Researcher: The target is adenylyl-sulfate kinase from Pseudomonadota: MTQPEALTWWITGLPSSGKTTLAQSLAKALRERGEAACIIDGDELRAGLCHDLGFDVLSRAENVRRAANMARMLNANAIHAIVAMVSPSAHAREAANAIIGVERCREIHLSTPLSVCEARDAKGLYARARNEHTMQMTGVQAAYEIPLTPALRIDTSQIDPNLAVQQMLLTA

The starting binder is a nanobody, numbered sequentially: QVQLVESGGGLVQAGGSLRLSCAASGSTIRDYATGWYRQAPGKQRELVAAIFRNGKLNYADSVKGRFTLSRDNAKNTVYLQMNSLKPEDTAVYYCNVIENNQYWGQGTQVTVSS

Backbone model:
Amino acid sequence: MTQPEALTWWITGLPSSGKTTLAQSLAKALRERGEAACIIDGDELRAGLCHDLGFDVLSRAENVRRAANMARMLNANAIHAIVAMVSPSAHAREAANAIIGVERCREIHLSTPLSVCEARDAKGLYARARNEHTMQMTGVQAAYEIPLTPALRIDTSQIDPNLAVQQMLLTA
Amino acid sequence: QVQLVESGGGLVQAGGSLRLSCAASGSTIRDYATGWYRQAPGKQRELVAAIFRNGKLNYADSVKGRFTLSRDNAKNTVYLQMNSLKPEDTAVYYCNVIENNQYWGQGTQVTVSS
């Protein structure tokens, strides 16, 4: 019987739902346990590996596909992957799960309400999206497809970040 | 659907013991992360003890050596044996199961008097 040693936590949710913060906290917690972990952050991908990709449907799917293949390679090398991406398409997330492997992937849905995300507006993205008609921001101009069967659902407005990380670790 | 019912709480003297039970219905919990959390008045809910999805056990530092988590698969029930209880263990204790969604019980009060 084969048991997976390295896992991928795929954190999906609206902009400003807390994905990056929880990814960083989870990575810290794993490293404190002596386990190797690597964060695959959507903004960092777009600044480098995915600099050629826009925000249209095909580009978002390709961004997710590249992230999933990175996660698969990390897992094959005994490194946990922590993906922090809006990843709004349910179909693209299902394809990512298949690339990584169902036994290794833990889909984490941050269900933080849009109103809370808008109030946070950590990067000013919601304010800019309302003023820029060409911007396709998820939650304002573009749809977000809610995961139906995530491994864990967290509303970051209702749970202490440390408890949220502990619950993510429990999905291992 | 999935329902969790906690029992076994009550009033106990410091140094005493209690055994909490969490009976699950609507799903078989043996393959899911299951655990006990507690919330004292004015405090945030905290993890006390849990079984990871992979079957490993985890305890908060404050309860290690005093509390023991166990599971009876035939009864679909998770237990928390609490020994050497202290007044600071006073809280509402909640059972949690992480399946597709999170499921919580209604809580059981534990009060430890000096």
């Amino acid at each position: 019987m084969t048991q997976p040693e390295a896992l991928t936590w795929w954190i999906t949710g609206l902009p400003s739902s807390g994905k990056t913060t929880l990814a960083q906290s989870l990575a810290k917690a794993l490293r404190e346990r002596g386990e190797a972990a690597c964060i695959i952050d959507g903004d960092e991908l777009r600044a480098g590996l995915c600099h050629d990709l826009g925000f249209d449907v095909l580009s978002r799917a390709e961004n997710v596909r590249r992230a999933a293949n990175m996660a698969r390679m990390l897992n094959a090398n005994a490194i946990h992957a922590i993906v922090a991406m809006v990843s709004p398409s349910a179909h693209a997330r299902e394809a990512a799960n298949a690339i990584i492997g169902v036994e290794r992937c833990r889909e984490i849905h941050l269900s933080t309400p849009l109103s809370v995300c808008e109030a946070r507006d950590a990067k000013g993205l919601y304010a800019r999206a309302r003023n820029e008609h060409t911007m396709q921001m998820t939650g304002v101009q573009a749809a977000y497809e809610i995961p139906l069967t995530p491994a864990l659902r967290i509303d970051t407005s209702q749970i202490d970040p440390n408890l949220a990380v502990q619950q993510m670790l429990l999905t291992a | 659907q999935v329902q969790l019912v906690e029992s076994g709480g009550g009033l106990v003297q410091a140094g005493g013991s209690l055994r909490l039970s969490c009976a699950a219905s609507g799903s078989t919990i043996r393959d899911y992360a299951t655990g006990w959390y507690r919330q004292a008045p004015g405090k945030q809910r905290e993890l006390v003890a849990a079984i990871f999805r992979n079957g490993k056990l985890n305890y908060a530092d404050s309860v290690k050596g005093r509390f023991t988590l166990s599971r009876d698969n035939a009864k679909n029930t998770v237990y928390l044996q609490m020994n050497s209880l202290k007044p600071e263990d006073t809280a509402v204790y909640y059972c949690n199961v992480i399946e597709n969604n999170q499921y919580w019980g209604q809580g059981t009060q534990v009060t430890v008097s000096s």

Modeller: All structures and binding effects here are computed predictions, not measurements.

Researcher: The first candidate is R53M+N101S. In CDR2, binder Arg53 touches the target's Thr171, makes a backbone hydrogen bond with Leu170 and sits near the like-charged Arg106. In CDR3, Asn101 hydrogen-bonds to target Arg153.

Modeller: It ranks far worse, with no reliable pose. Removing the charge clash might seem helpful, but either mutation could cost a useful contact. The start remains the reference.

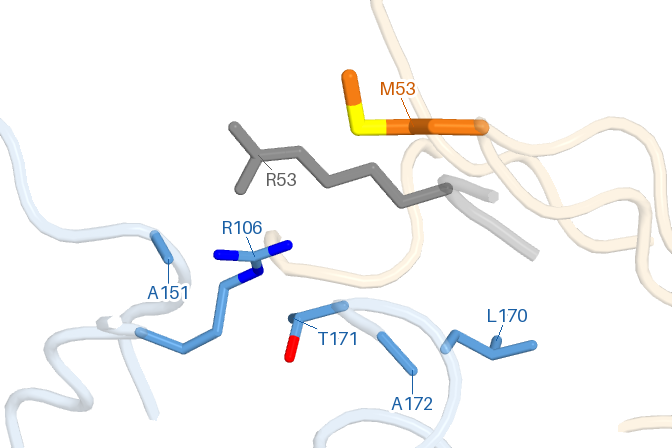
R53M is overlaid on the earlier pose near target Arg106 and Leu170, with the old side chain gray, the new orange and the target blue. Here and below, any dashes link polar atoms that lie close in one sampled model; the text goes by what most predictions agree on, which may be fewer bonds.

Researcher: What about N58T+N100G? Binder Asn58, in CDR2, has no consistent contact, while Asn100, in CDR3, rests against target Thr149.

Modeller: This strongly outperforms in silico and becomes the reference. Thr58 grazes the target's Leu170, and Gly100 gains a backbone hydrogen bond with its Arg153. Glycine's flexibility may help the loop meet that strand, though neither mutation is isolated.

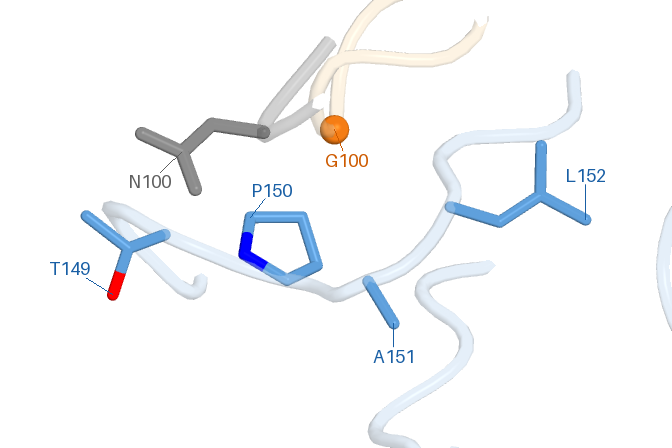
N100G is shown beside target Thr149 through Leu152.

Researcher: And A50I+R53E? Binder Ala50, in CDR2, touches target Leu170, and Arg53 now also leans on Arg106.

Modeller: The predicted effect is strongly negative, and the binder's placement becomes uncertain. Glutamate could in principle attract target Arg106, but isoleucine may crowd Leu170, or arginine's packing may be missed.

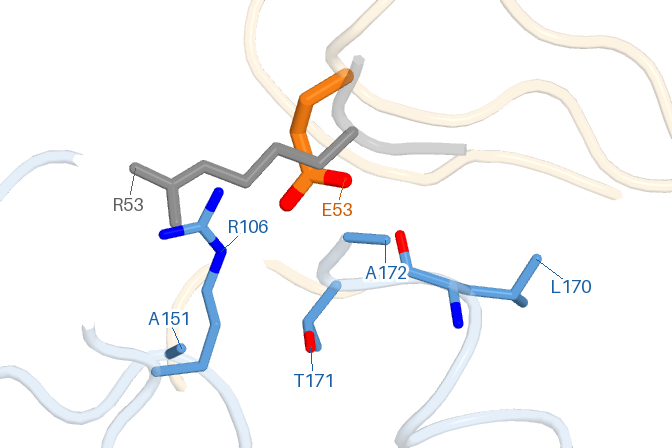
R53E is overlaid on the earlier pose near target Arg106 and Thr171.

Researcher: Next is A33D+R53K. Binder Ala33, in CDR1, also touches target Leu170, and Arg53 keeps the contacts described.

Modeller: It is far inferior by the score, without a dependable pose. Lysine preserves the charge but not arginine's shape, and aspartate against a leucine is probably costly.

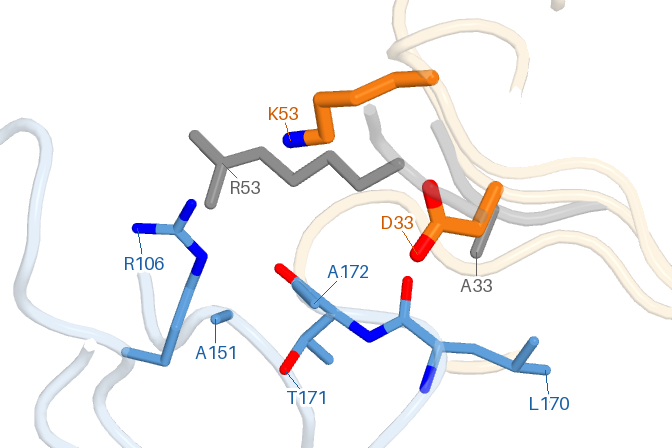
A33D and R53K are overlaid on the earlier pose near target Arg106 and Leu170.

Researcher: How does N96Y+I98V fare? In the binder's CDR3, Asn96 skims target Gln167, while Ile98 sits against Leu152 and Gln167.

Modeller: It underperforms badly in silico, and no clear binding mode emerges. Tyrosine may be too bulky, or valine too short to maintain the packing.

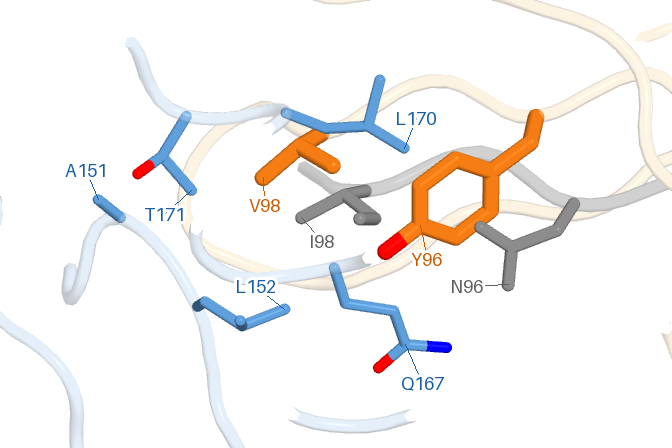
N96Y and I98V are shown near target Leu152 and Gln167.

Researcher: Consider A50I+G100M. Binder Ala50 meets target Leu170, and Gly100 pairs with the backbone of Arg153.

Modeller: This ranks far worse, with an unresolved pose. Both candidates containing Ile50 fare poorly, which suggests limited room there, but each carries another mutation.

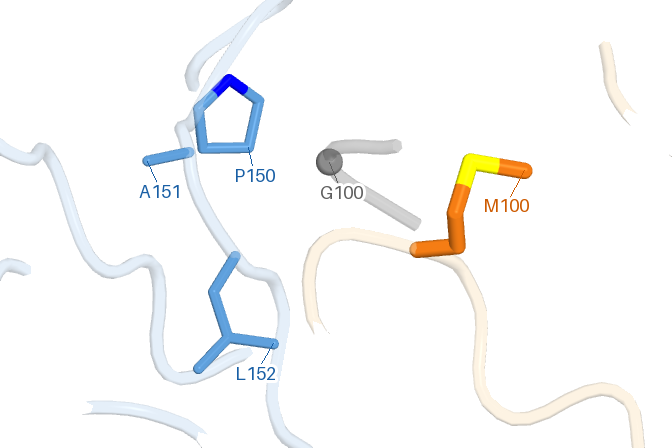
G100M is overlaid on the earlier pose beside target Pro150, Ala151 and Leu152.

Researcher: What of I98W+Q102E? Binder Ile98 and its CDR3 neighbour Gln102 both contact target Leu152, and Gln102 hydrogen-bonds to Gln167 and the Arg153 backbone.

Modeller: The predicted effect is heavily negative, leaving no trustworthy pose. Tryptophan may overfill the space, and glutamate lacks glutamine's side-chain hydrogen-bond donor.

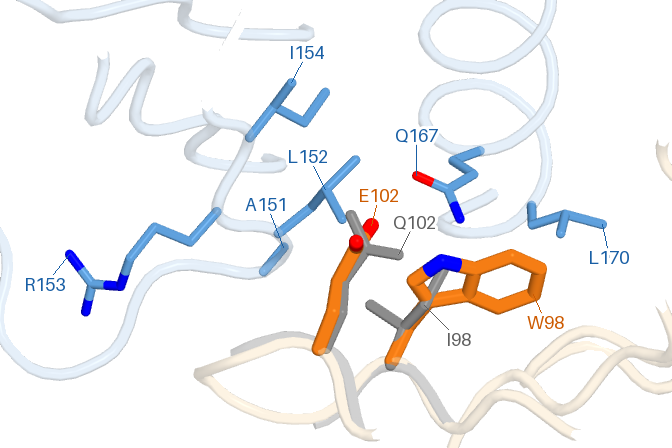
I98W and Q102E are overlaid on the earlier pose near target Leu152, Arg153 and Gln167.

Researcher: Then F52L+T58L. Binder Phe52, in CDR2, covers target Leu169, Leu170 and Ala172, while Thr58 grazes Leu170.

Modeller: The modelled interaction gets much weaker. Leu52 retains only Leu170, which Leu58 merely brushes. Binder Leu47 and Ile98 gain contact with it, but Arg53 loses its backbone bond and its packing on target Thr171. CDR2 may have shifted.

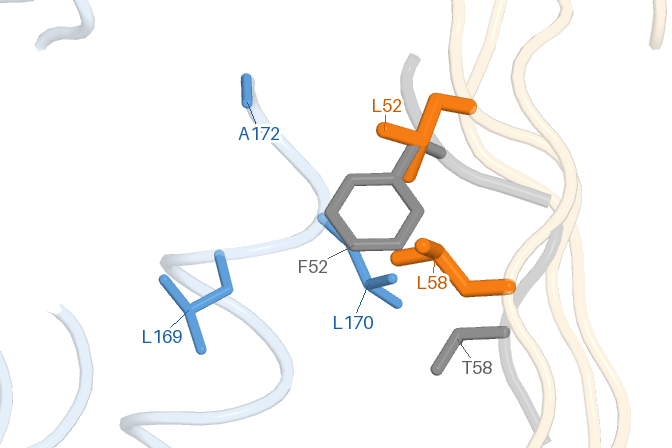
F52L and T58L are shown near target Leu169, Leu170 and Ala172.

Researcher: Now N96R+G100V+N101Y, all in CDR3. Binder Asn96 skims target Gln167, and Gly100 and Asn101 hydrogen-bond to Arg153.

Modeller: By the score it is far inferior, and its position on the target is uncertain. The larger side chains may together disrupt the loop's fit against Arg153.

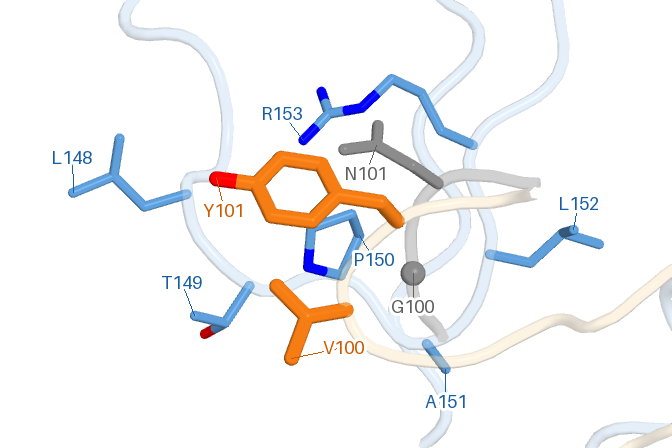
G100V and N101Y are overlaid on the earlier pose beside target Leu148 through Arg153.

Researcher: And R53G+G100A? These binder positions make backbone bonds with target Leu170 and Arg153, respectively.

Modeller: It ranks much worse, with no credible pose. Glycine gives up arginine's packing and may loosen CDR2, though Ala100 could contribute.

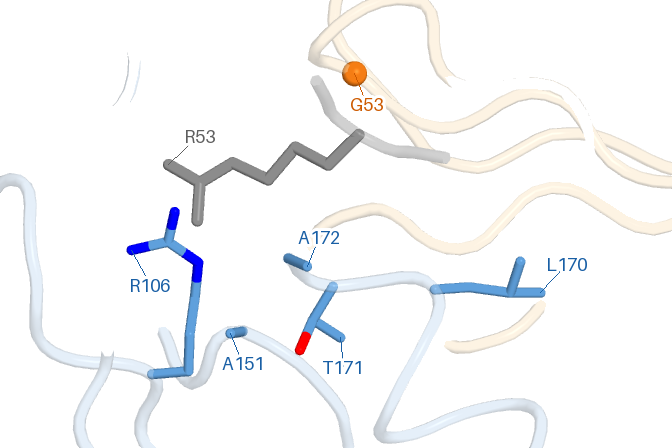
R53G is overlaid on the earlier pose near target Arg106, Leu170 and Thr171.

Researcher: Take F52T+N54S+K56R, in CDR2. Binder Phe52 spans target Leu169, Leu170 and Ala172, Asn54 touches Ala172 and bonds to it through the backbone, and Lys56 has no lasting contact.

Modeller: The modelled interaction gets stronger, making this the reference. Thr52 keeps Leu170, Ser54 adds a side-chain hydrogen bond to the Ala172 backbone, and Arg56 reaches target Pro4. The aromatic ring is evidently dispensable here, and serine's bond may help, but the credit cannot be divided.

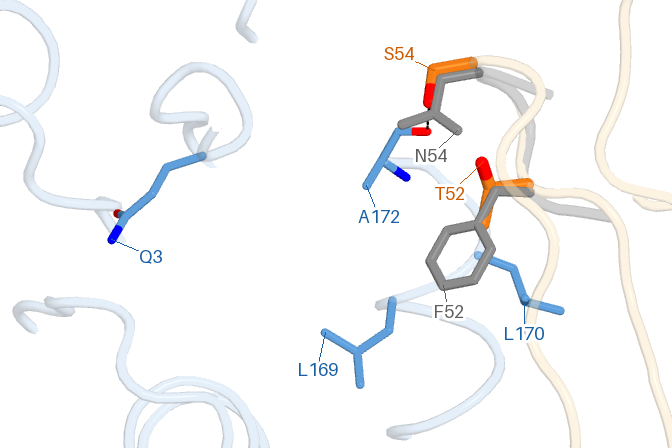
F52T and N54S are shown near target Leu169, Leu170 and Ala172.

Researcher: What about A33L+R56L+N101H? Binder Ala33 touches target Leu170, Arg56 rests on Pro4, and Asn101 bonds to Arg153.

Modeller: It underperforms by a wide margin in silico. Leu33 still meets Leu170, but Leu56 loses Pro4 and His101 only brushes Arg153. Binder Thr52 leaves Leu170, while framework Arg45 and Leu47 find new contacts. The lost hydrogen bond, or displacement by the larger Leu33, may be responsible.

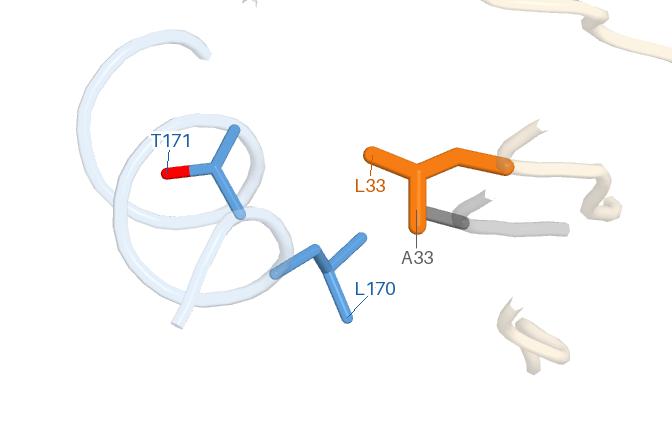
A33L is shown beside target Leu170 and Thr171.

Researcher: Next, R56M+N96L. Binder Arg56 contacts target Pro4, and Asn96 skims Gln167.

Modeller: The predicted effect is about neutral, so the reference stays. Met56 grazes Pro4, and Leu96 grazes Gln167 and Leu170. Binder Thr52 gains a hydrogen bond to the target's Ala172 backbone, while Tyr37 loses its bond to Gln167. Such changes may cancel.

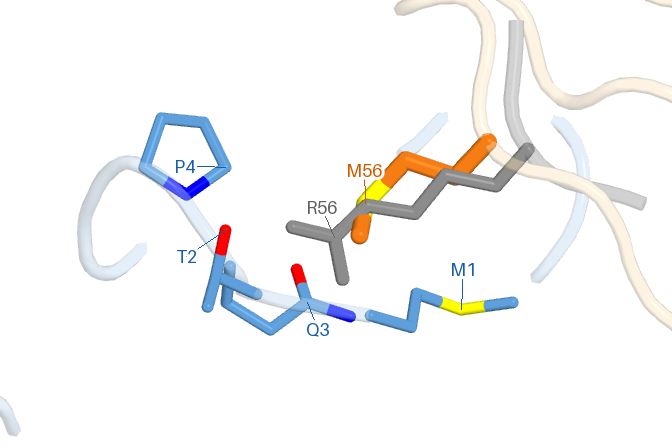
R56M is shown beside target Met1 through Pro4.

Researcher: And A33P+Q102N? Binder Ala33 lies against target Leu170, while Gln102 touches Leu152 and bonds to Gln167.

Modeller: This is superior by the score and becomes the reference. Pro33 keeps Leu170, and Asn102 keeps the Gln167 bond but lets go of Leu152. Binder Arg56 also leaves Pro4. The contacts do not explain the gain, although proline might stiffen CDR1.

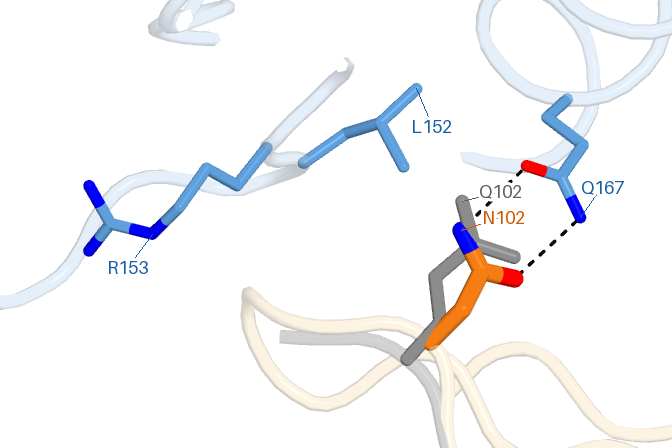
Q102N is shown near target Leu152, Arg153 and Gln167.

Researcher: How about T52E+G100R? Binder Thr52 touches target Leu170, and Gly100 has its backbone bond with Arg153.

Modeller: It ranks worse and is not kept. Glu52 still meets Leu170, and Arg100 retains the backbone bond while touching target Thr149, so that bond does not require glycine. A charge beside the leucine may be the cost.

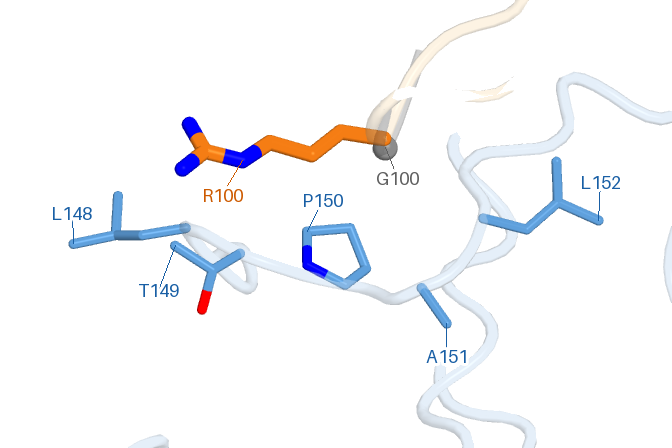
G100R is shown beside target Leu148 through Leu152.

Researcher: Which design is best overall?

Modeller: The one carrying A33P+F52T+N54S+K56R+N58T+N100G+Q102N, which ranks far better than the start and has a confidently predicted interface: QVQLVESGGGLVQAGGSLRLSCAASGSTIRDYPTGWYRQAPGKQRELVAAITRSGRLTYADSVKGRFTLSRDNAKNTVYLQMNSLKPEDTAVYYCNVIEGNNYWGQGTQVTVSS

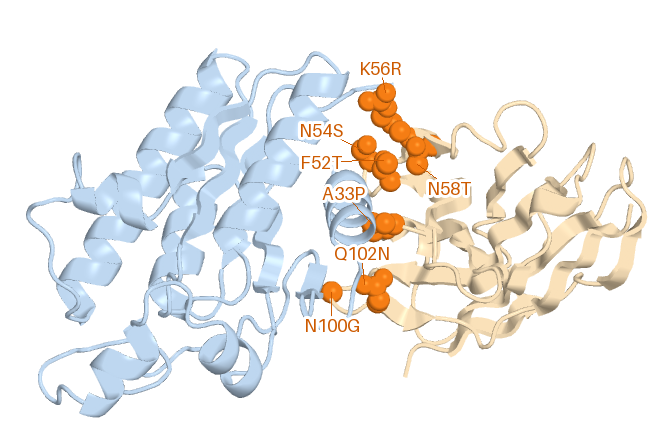
The final complex shows the target in pale blue, the binder in pale orange and the changed side chains as orange spheres.

Researcher: What does this target want from a binder?

Modeller: The predictions favor compact, uncharged residues around the target's helical Leu170: Pro33, Ala50 and Thr52. They favor Arg53 against target Thr171 and Arg106 despite the like charge, and a small hydrogen-bonding Ser54 at Ala172.

In CDR3, they favor the hydrophobic Ile98 against target Leu152 and Gln167, flexible Gly100 and polar Asn101 at Arg153, and an amide at 102 for Gln167. The binder's framework adds Tyr37 at target Leu163 and Gln167, Gln44 at Asp160, and Leu47 at Gln166.

They disfavor acidic residues beside Leu170, extra bulk at binder positions 33, 50 and 98, and replacing Arg53, Gly100 or Asn101. Since mutations always come in combination, each single-position preference remains an inference.